Side chain choices for a nanobody against an MPN domain protein

A tryptophan set in a loop, with a second tryptophan three residues along, is the most distinctive feature of this site. The target is an MPN domain-containing protein from Betaproteobacteria, possibly just one domain of it.

Target sequence: MAALHLPARLRDRILTLAQKGYPEEVCGLLLGRQEADTVAVCDLHETRNVHPDRTADRFLIEPQDYLGAERAAVERGLQVVGVWHSHPDHPACPSATDLEFAWPGWSYPIVSVNSGVATELRSWRLDGEVFSEEEMFP

Starting nanobody: QVQLVESGGGLVQAGGSLRLSCVVSGSIGNVIGMGWYRQAPGKQRELVAAIYPVGYIEYVDSVKGRFTISKDNAKKTVYLQMNSLKPEDTADYFCNLREYSGGLEEVWGQGTQVTVSS

Predicted complex (target, then binder):
């Protein structure tokens, strides 16, 4: 069963970043290891959402930000294992756009930020044609 | 373990179009990039197009605006749509997948021939 190990320090950082970005959708990369069915997050790599269409339910990460994260991860014996993003005033559930651009094996934490307050954090994995919710711990 | 099977190559006149397909079978999980390379006779293999996580896509300059790489997660397939084909696009086209499996590894398909006649 798919699971995400997201240390509380990093979870709290995600919540803080998501609230600071409200009302815009923000995102970041997860650095860590994939250990069987568990994605173990070791660090975050901050990115800027540069999606040109300005909708709150879409994000785009610049190639140099992704490549920088990959380089930083390799130097530490890690890999990019996922991407988190925020949903301003929407549930912590993946959109059709999120599914269209999903990458196999990655974890997708989504944080719902309602009126500037982070209210829900859930995480998702591509499972065939759909996203399936994964357990998040601790 | 991971296997790649290309299809869709053939003979086409200049200005024509082809769509290459690369079906991925085996385990999924640690893939970090997928793409297409080509090798013309007597030349070194060169990148044509690659797709990476977060929507990052690379193209070699000579195909920008003419070729489009895409993926279909449900079919575990990577596509290369090749439009406005030129004789210099003639080559063997190879699907490539990069993954972590105790280290960075690359997997290659057997190739599919594309011939563009003038």
């Amino acid at each position: 069963m798919a699971a995400l190990h997201l240390p509380a320090r990093l979870r709290d950082r995600i919540l803080t970043l998501a609230q600071k970005g409200y009302p815009e959708e923000v995102c970041g990369l997860l650095l860590g290891r994939q250990e069987a069915d568990t994605v173990a997050v070791c660090d975050l790599h901050e990115t800027r959402n540069v999606h040109p269409d300005r909708t709150a339910d879409r994000f785009l990460i610049e190639p140099q930000d992704y490549l920088g994260a990959e380089r930083a991860a390799v130097e530490r014996g890690l890999q990019v294992v996922g991407v988190w993003h925020s949903h301003p005033d929407h549930p912590a559930c993946p959109s059709a756009t999120d599914l269209e651009f999903a990458w196999p094996g990655w974890s997708y934490p989504i944080v719902s930020v309602n009126s500037g307050v982070a209210t829900e954090l859930r995480s998702w994995r591509l499972d065939g044609e759909v996203f399936s919710e994964e357990e998040m711990f601790p | 373990q991971v296997q790649l099977v290309e299809s869709g190559g053939g003979l086409v006149q200049a200005g024509g179009s082809l769509r290459l397909s690369c079906v991925v079978s085996g385990s999924i999980g640690n893939v970090i990039g997928m793409g297409w390379y080509r090798q013309a006779p007597g030349k070194q293999r060169e990148l044509v197009a690659a797709i990476y996580p977060v929507g990052y896509i690379e193209y070699v300059d000579s195909v920008k605006g003419r070729f489009t790489i895409s993926k279909d997660n449900a079919k575990k397939t990577v596509y290369l749509q090749m439009n406005s084909l030129k004789p210099e696009d003639t080559a063997d086209y190879f699907c490539n997948l990069r993954e972590y499996s105790g280290g960075l590894e690359e997997v290659w398909g057997q190739g599919t021939q594309v011939t563009v006649s003038s």

Every structure here is a computed model, and every outcome is an assessment of its interface rather than a measurement. Numbering runs sequentially along each chain and follows no antibody scheme. All substitutions are in the nanobody, which begins without a reliable placement on the target.

1. V31I, I32F and Y56F together raise predicted affinity, giving a new working design. The nanobody now has a defined position. In CDR1, Ile31 rests against target Trp103 and makes a backbone hydrogen bond to target Trp106. Binder Phe32 lies along the target helix at Tyr66, Leu67 and Glu70, with a backbone hydrogen bond to that tyrosine, while Phe56 in CDR2 meets target Pro63. More nonpolar surface plausibly suits these ring-rich patches, though no single substitution can take the credit.

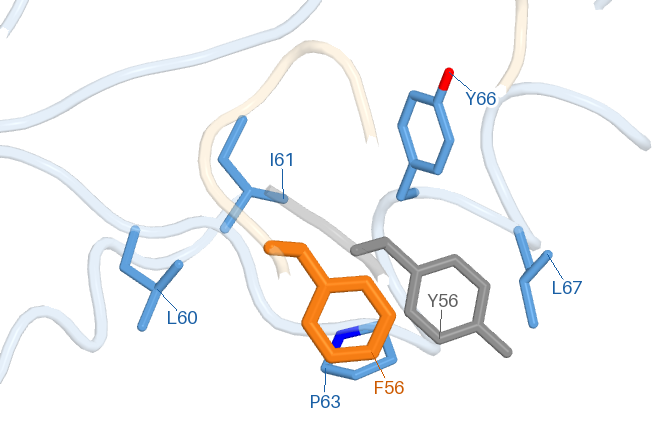
Y56F with target Ile61, Pro63 and Tyr66, showing the old side chain in gray, the new one in orange and target residues in blue. In every panel, a dashed line is a polar contact in that particular model; only those that persist from model to model count as bonds in the text.

2. The mutant with N30Y, F32Y, Y52R and Y100H ranks lower and is dropped. Its placement becomes uncertain. In the working design, Asn30 hydrogen bonds to the backbone of target Val80, Phe32 and Tyr52 both touch target Tyr66, and Tyr100 in CDR3 leans on target Gln79. Adding a hydroxyl and a charge around the target tyrosine may disturb that packing.

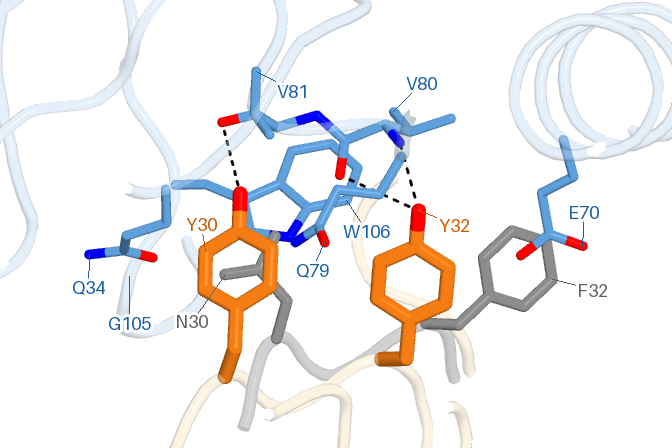
N30Y and F32Y with target Gln34, Glu70, Gln79 and Val80.

3. Pairing N30G with Y52I brings a large predicted loss. Glycine removes the side chain that reaches target Val80, isoleucine removes a ring beside target Tyr66, and the model finds no dependable binding mode. Either change could be responsible, and neither is kept from this mutant.

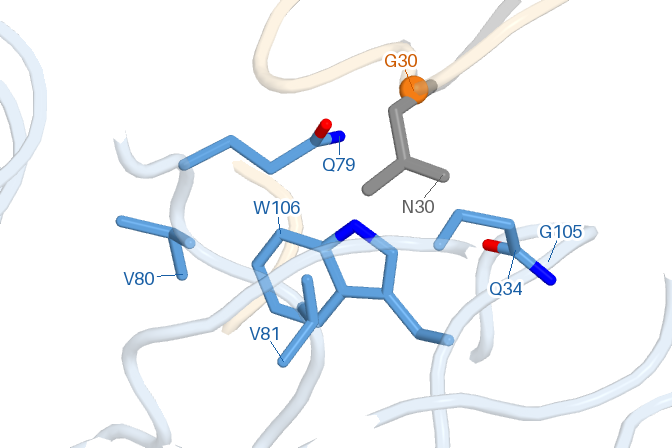
N30G with target Gln34, Gln79, Val80 and Trp106.

4. With I51Y, Y52F, V54S and F56Q, all in CDR2, predicted affinity falls sharply. The original Ile51 contacts target Trp103, Val54 sits among target Ile61, Tyr66 and Trp106, and Phe56 covers target Pro63. The mutant has no settled pose, perhaps because serine and glutamine are poor partners for this greasy surface. The working design stands.

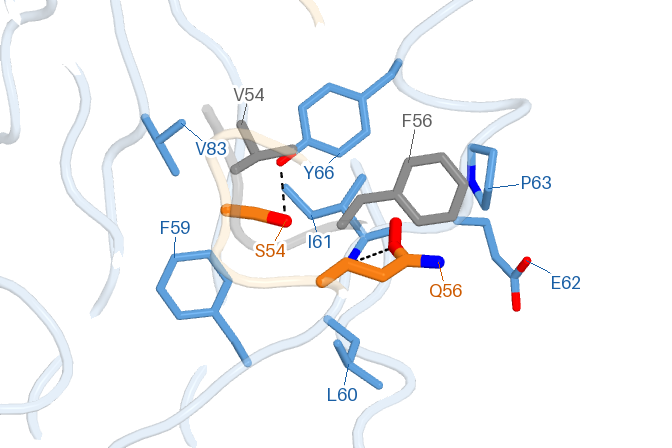
V54S and F56Q with target Ile61, Pro63, Tyr66 and Val83.

5. G33P plus P53F comes out far behind in the prediction. Binder Gly33 has no consistent contact, but Pro53 nestles against three target aromatics: Tyr66, Trp103 and Trp106. Phenylalanine may be too large there, or a proline may distort CDR1. With no trustworthy placement for the mutant, both explanations remain open.

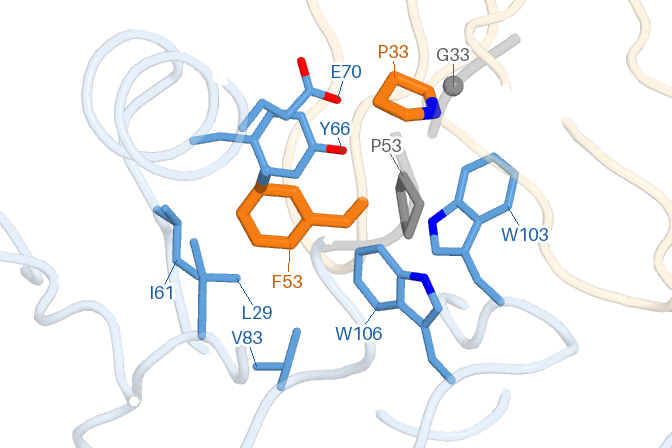
P53F and G33P with target Tyr66, Trp103 and Trp106.

6. G33S and V54L yield a predicted gain and are carried forward. Leu54 keeps valine's target partners, Ile61, Tyr66 and Trp106, and also reaches target Val83, suggesting that the longer side chain fills the hydrophobic patch better. Ser33 only grazes target Trp103, but CDR1 adjusts. The backbone hydrogen bond from Ile31 moves from target Trp106 to Trp103, Asn30 settles against target Gln79, and Phe32 gives up its bond to target Tyr66 and its contact with target Leu67.

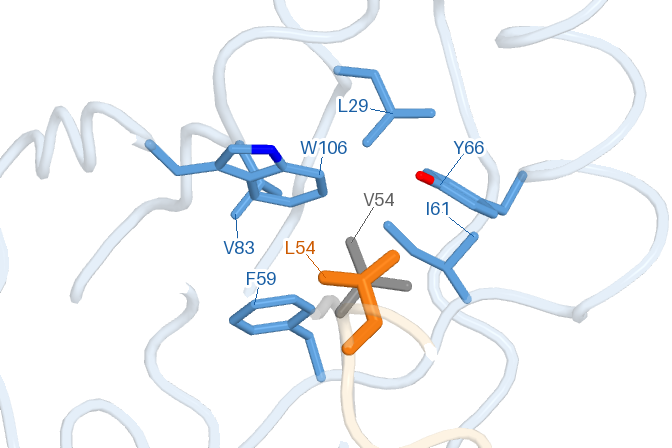
V54L with target Ile61, Tyr66, Val83 and Trp106.

7. The combination of G29R, N30G, S101A and L104E ranks higher and becomes the working design. Position 30 trades asparagine's hydrogen bond to target Gln79 for a backbone bond to target Gln34, which Arg29 also brushes. Phe32 eases away from target Glu70, and CDR3 positions 101 and 104 make no lasting contact before or after. Glycine is evidently acceptable at 30 in this setting, which casts some suspicion on Y52I in mutant 3.

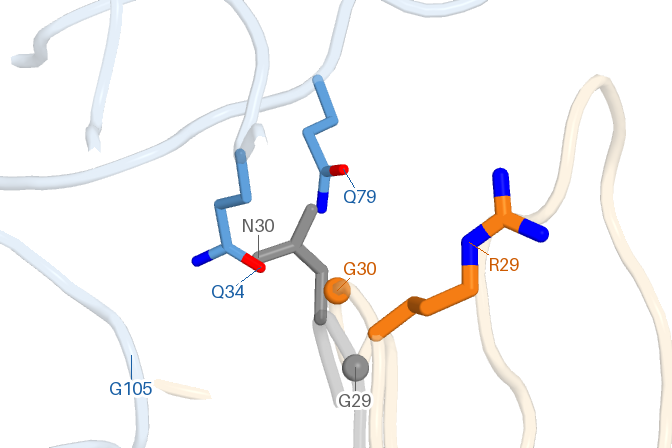
N30G and G29R with target Gln34, Gln79 and Gly105.

8. I31L, Y52N, L54F and G55S are predicted to impair binding severely. The model can no longer place the nanobody with confidence. Binder Tyr52 and Gly55 have only marginal contacts beforehand, whereas Ile31 fits against target Trp103 and Pro104 and Leu54 occupies the hydrophobic patch. Altered branching at 31 or a rigid ring at 54 could spoil the fit despite being nonpolar.

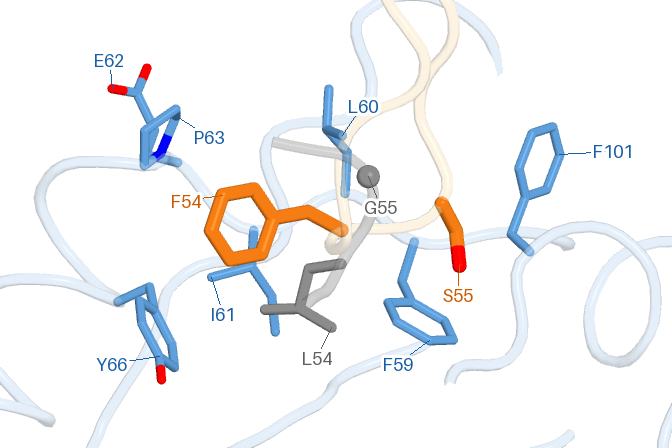
L54F and G55S with target Ile61, Pro63, Tyr66 and Phe101.

9. G30N, I31V and F32I restore three starting residues, and predicted affinity falls. Asn30 lacks the backbone bond to target Gln34. Val31 holds on to target Trp103 but, one carbon shorter, misses Pro104. Ile32 loses the phenyl ring's light contacts with target Glu70, Val74 and Gln79. These small losses probably add up, and the working design is unchanged.

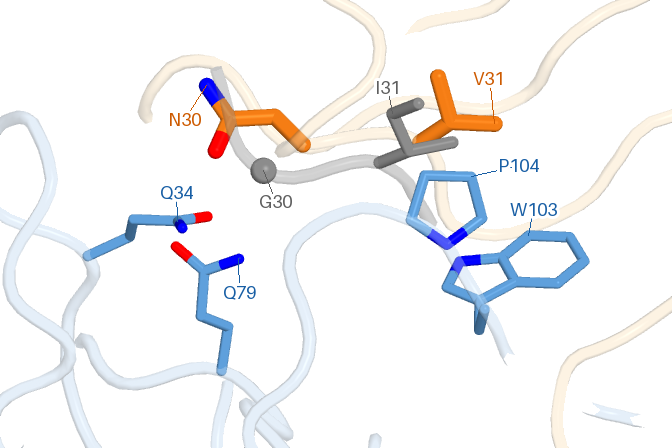
I31V and G30N with target Gln34, Gln79, Trp103 and Pro104.

10. A mutant carrying F32N, S33V, I51D and Y100F ranks far lower. No clear pose emerges. Binder positions 32, 33 and 51 all border target Trp103, where a charged aspartate would probably be costly to bury. Tyr100 also hydrogen bonds to the backbone of target Gly77, which a phenylalanine side chain cannot do.

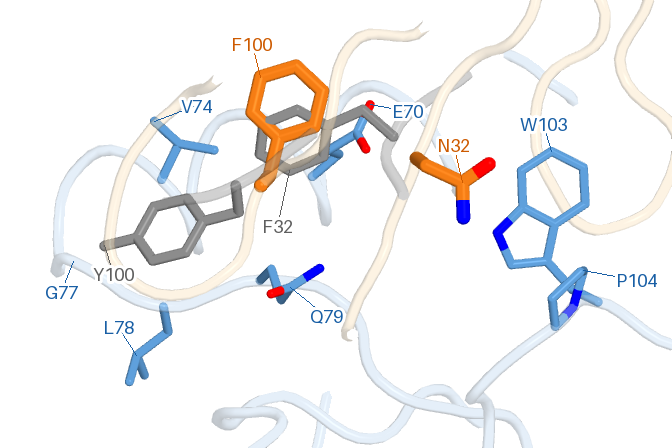
Y100F and F32N, with the mutant laid onto the earlier design's pose, beside target Glu70, Val74, Gly77 and Gln79.

11. For G30H, F32N, S33F and P53M, the predicted loss is large. Two small CDR1 residues, next to target Gln34 and Trp103, become bulky, Phe32 loses its ring, and a long flexible chain replaces Pro53 among the target aromatics. Crowding is a reasonable guess, but the model is too unsure of the complex to show it.

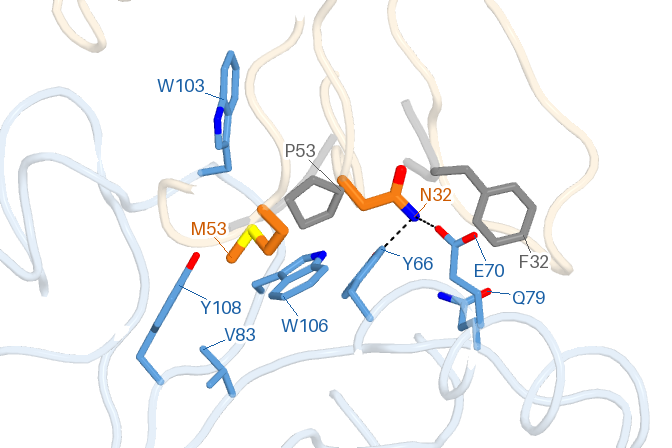
P53M and F32N with target Tyr66, Glu70, Trp103 and Trp106.

12. F32L, M34F and P53N send predicted affinity steeply down. Binder Met34 and Pro53 both press against target Trp103 in the working design, and the mutant lacks a convincing placement. A stiffer, larger residue at 34 and a polar amide at 53 may each fit poorly around the indole ring.

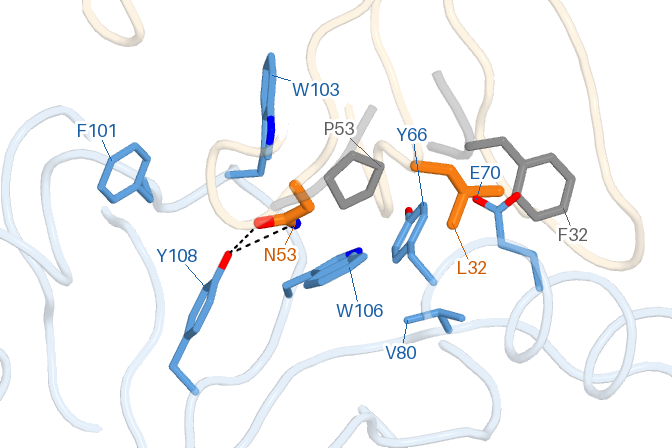
P53N and F32L with target Tyr66, Glu70, Trp103 and Trp106.

13. With R29S, P53L and L54V, the nanobody finishes far behind in the prediction. Its position on the target is unresolved. Arg29 merely skims target Gln34, and valine at 54 supports a defined pose in an earlier design, although without reaching target Val83. That leaves the loss of Pro53 as the likeliest cause, even with a hydrophobic replacement.

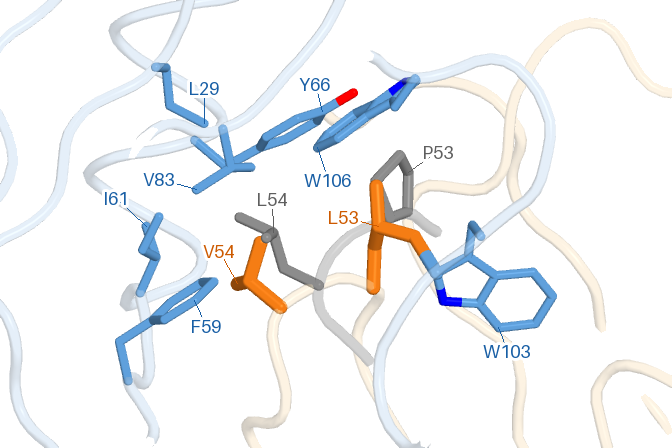
L54V and P53L with target Ile61, Tyr66, Val83, Trp103 and Trp106.

14. R29K, G30H, I31V and P53A rank much lower together. Again there is no reliable complex to inspect. Alanine offers the target aromatics less surface than proline and frees the loop backbone, while histidine may crowd target Gln34. Every replacement of Pro53 so far accompanies a large loss, though always alongside other substitutions.

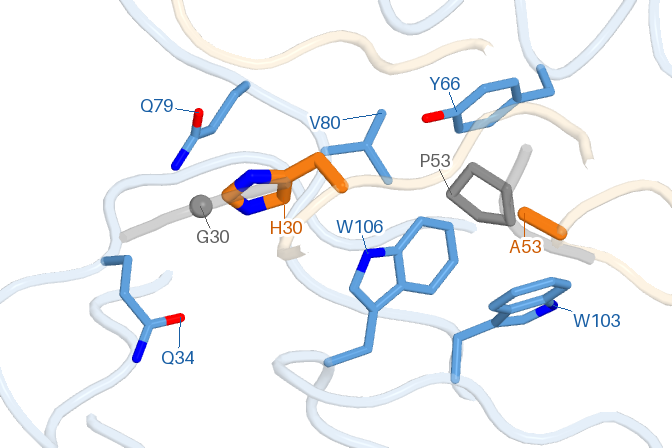
P53A and G30H with target Gln34, Tyr66, Trp103 and Trp106.

15. R29F, G30N, I31V and E106D amount to a predicted loss and are set aside. Several contacts appear: Phe29 lies on target Gln34 and Ala36, Asn30 bonds to target Gln79, Met34 reaches target Pro104, and Phe32 and Tyr100 engage target Glu70. Binder position 106 stays clear of the interface. However, the backbone bond to target Gln34 goes, Val31 keeps only its backbone bond to target Trp103, and Leu54 loses target Val83. The lost contacts seem to matter more than the new ones.

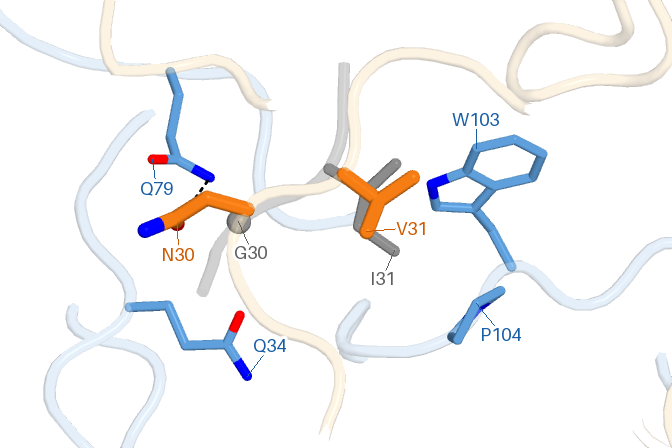
I31V and G30N with target Gln34, Gln79, Trp103 and Pro104.

16. E99I alone is predicted to improve binding and is kept. Neither glutamate nor isoleucine at this CDR3 position touches the target consistently, so direct contact does not explain the gain. Elsewhere, Phe32 closes in on target Glu70, Met34 on target Pro104 and Ile51 on target Trp103. The substitution may act indirectly by helping the neighboring loops settle.

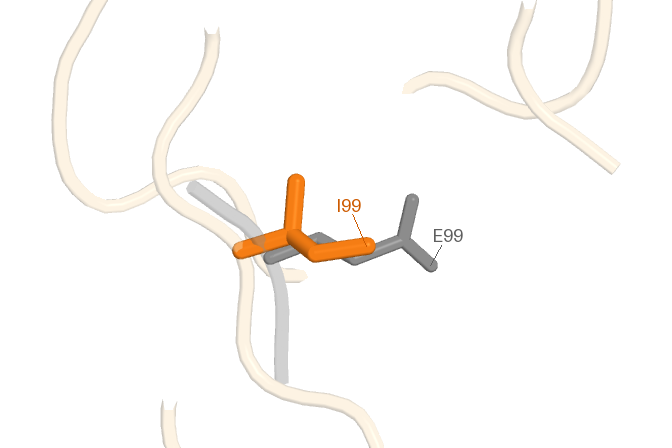
E99I, with no target residue near enough to be drawn.

The best design overall is mutant 16, which carries G29R, N30G, V31I, I32F, G33S, V54L, Y56F, E99I, S101A and L104E. It ranks far above the start, although confidence in its modelled interface is only moderate.

Final nanobody: QVQLVESGGGLVQAGGSLRLSCVVSGSIRGIFSMGWYRQAPGKQRELVAAIYPLGFIEYVDSVKGRFTISKDNAKKTVYLQMNSLKPEDTADYFCNLRIYAGGEEEVWGQGTQVTVSS

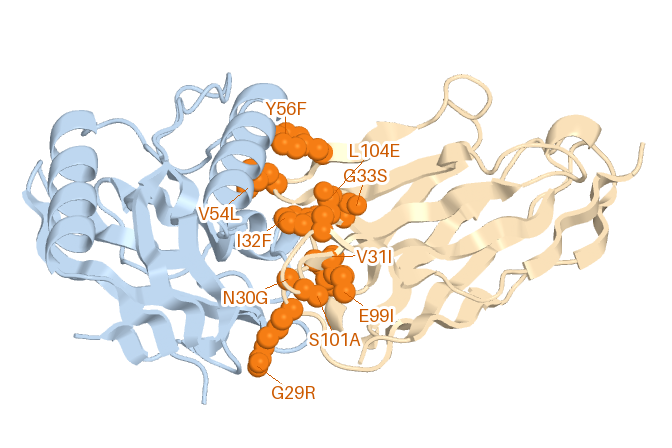
The whole final complex, with the target in pale blue, the binder in pale orange and side chains that differ from the start as orange spheres.

For this target, the predictions favor a close, nonpolar fit around Trp103 and the adjoining Tyr66 and Trp106. On the binder, that means Ile31, Met34 and Ile51 around the first tryptophan, a compact proline at 53, and a leucine at 54 long enough to reach target Val83. Phenylalanines at 32 and 56 cover the target helix.

Hydrogen bonds complete the modelled interface, from the Gly30 backbone to target Gln34, the Ile31 backbone to target Trp103, Tyr100 to the backbone of target Gly77, and framework Lys71 and Asn73 to that of target Ala102. Just outside it, isoleucine is favored over glutamate at 99, the only substitution tested alone. On the evidence of combined substitutions, the predictions argue against replacing Pro53 or Tyr52, shortening Ile31, adding bulk at 33 or 34, and placing polar side chains at 32, 51, 54 or 56.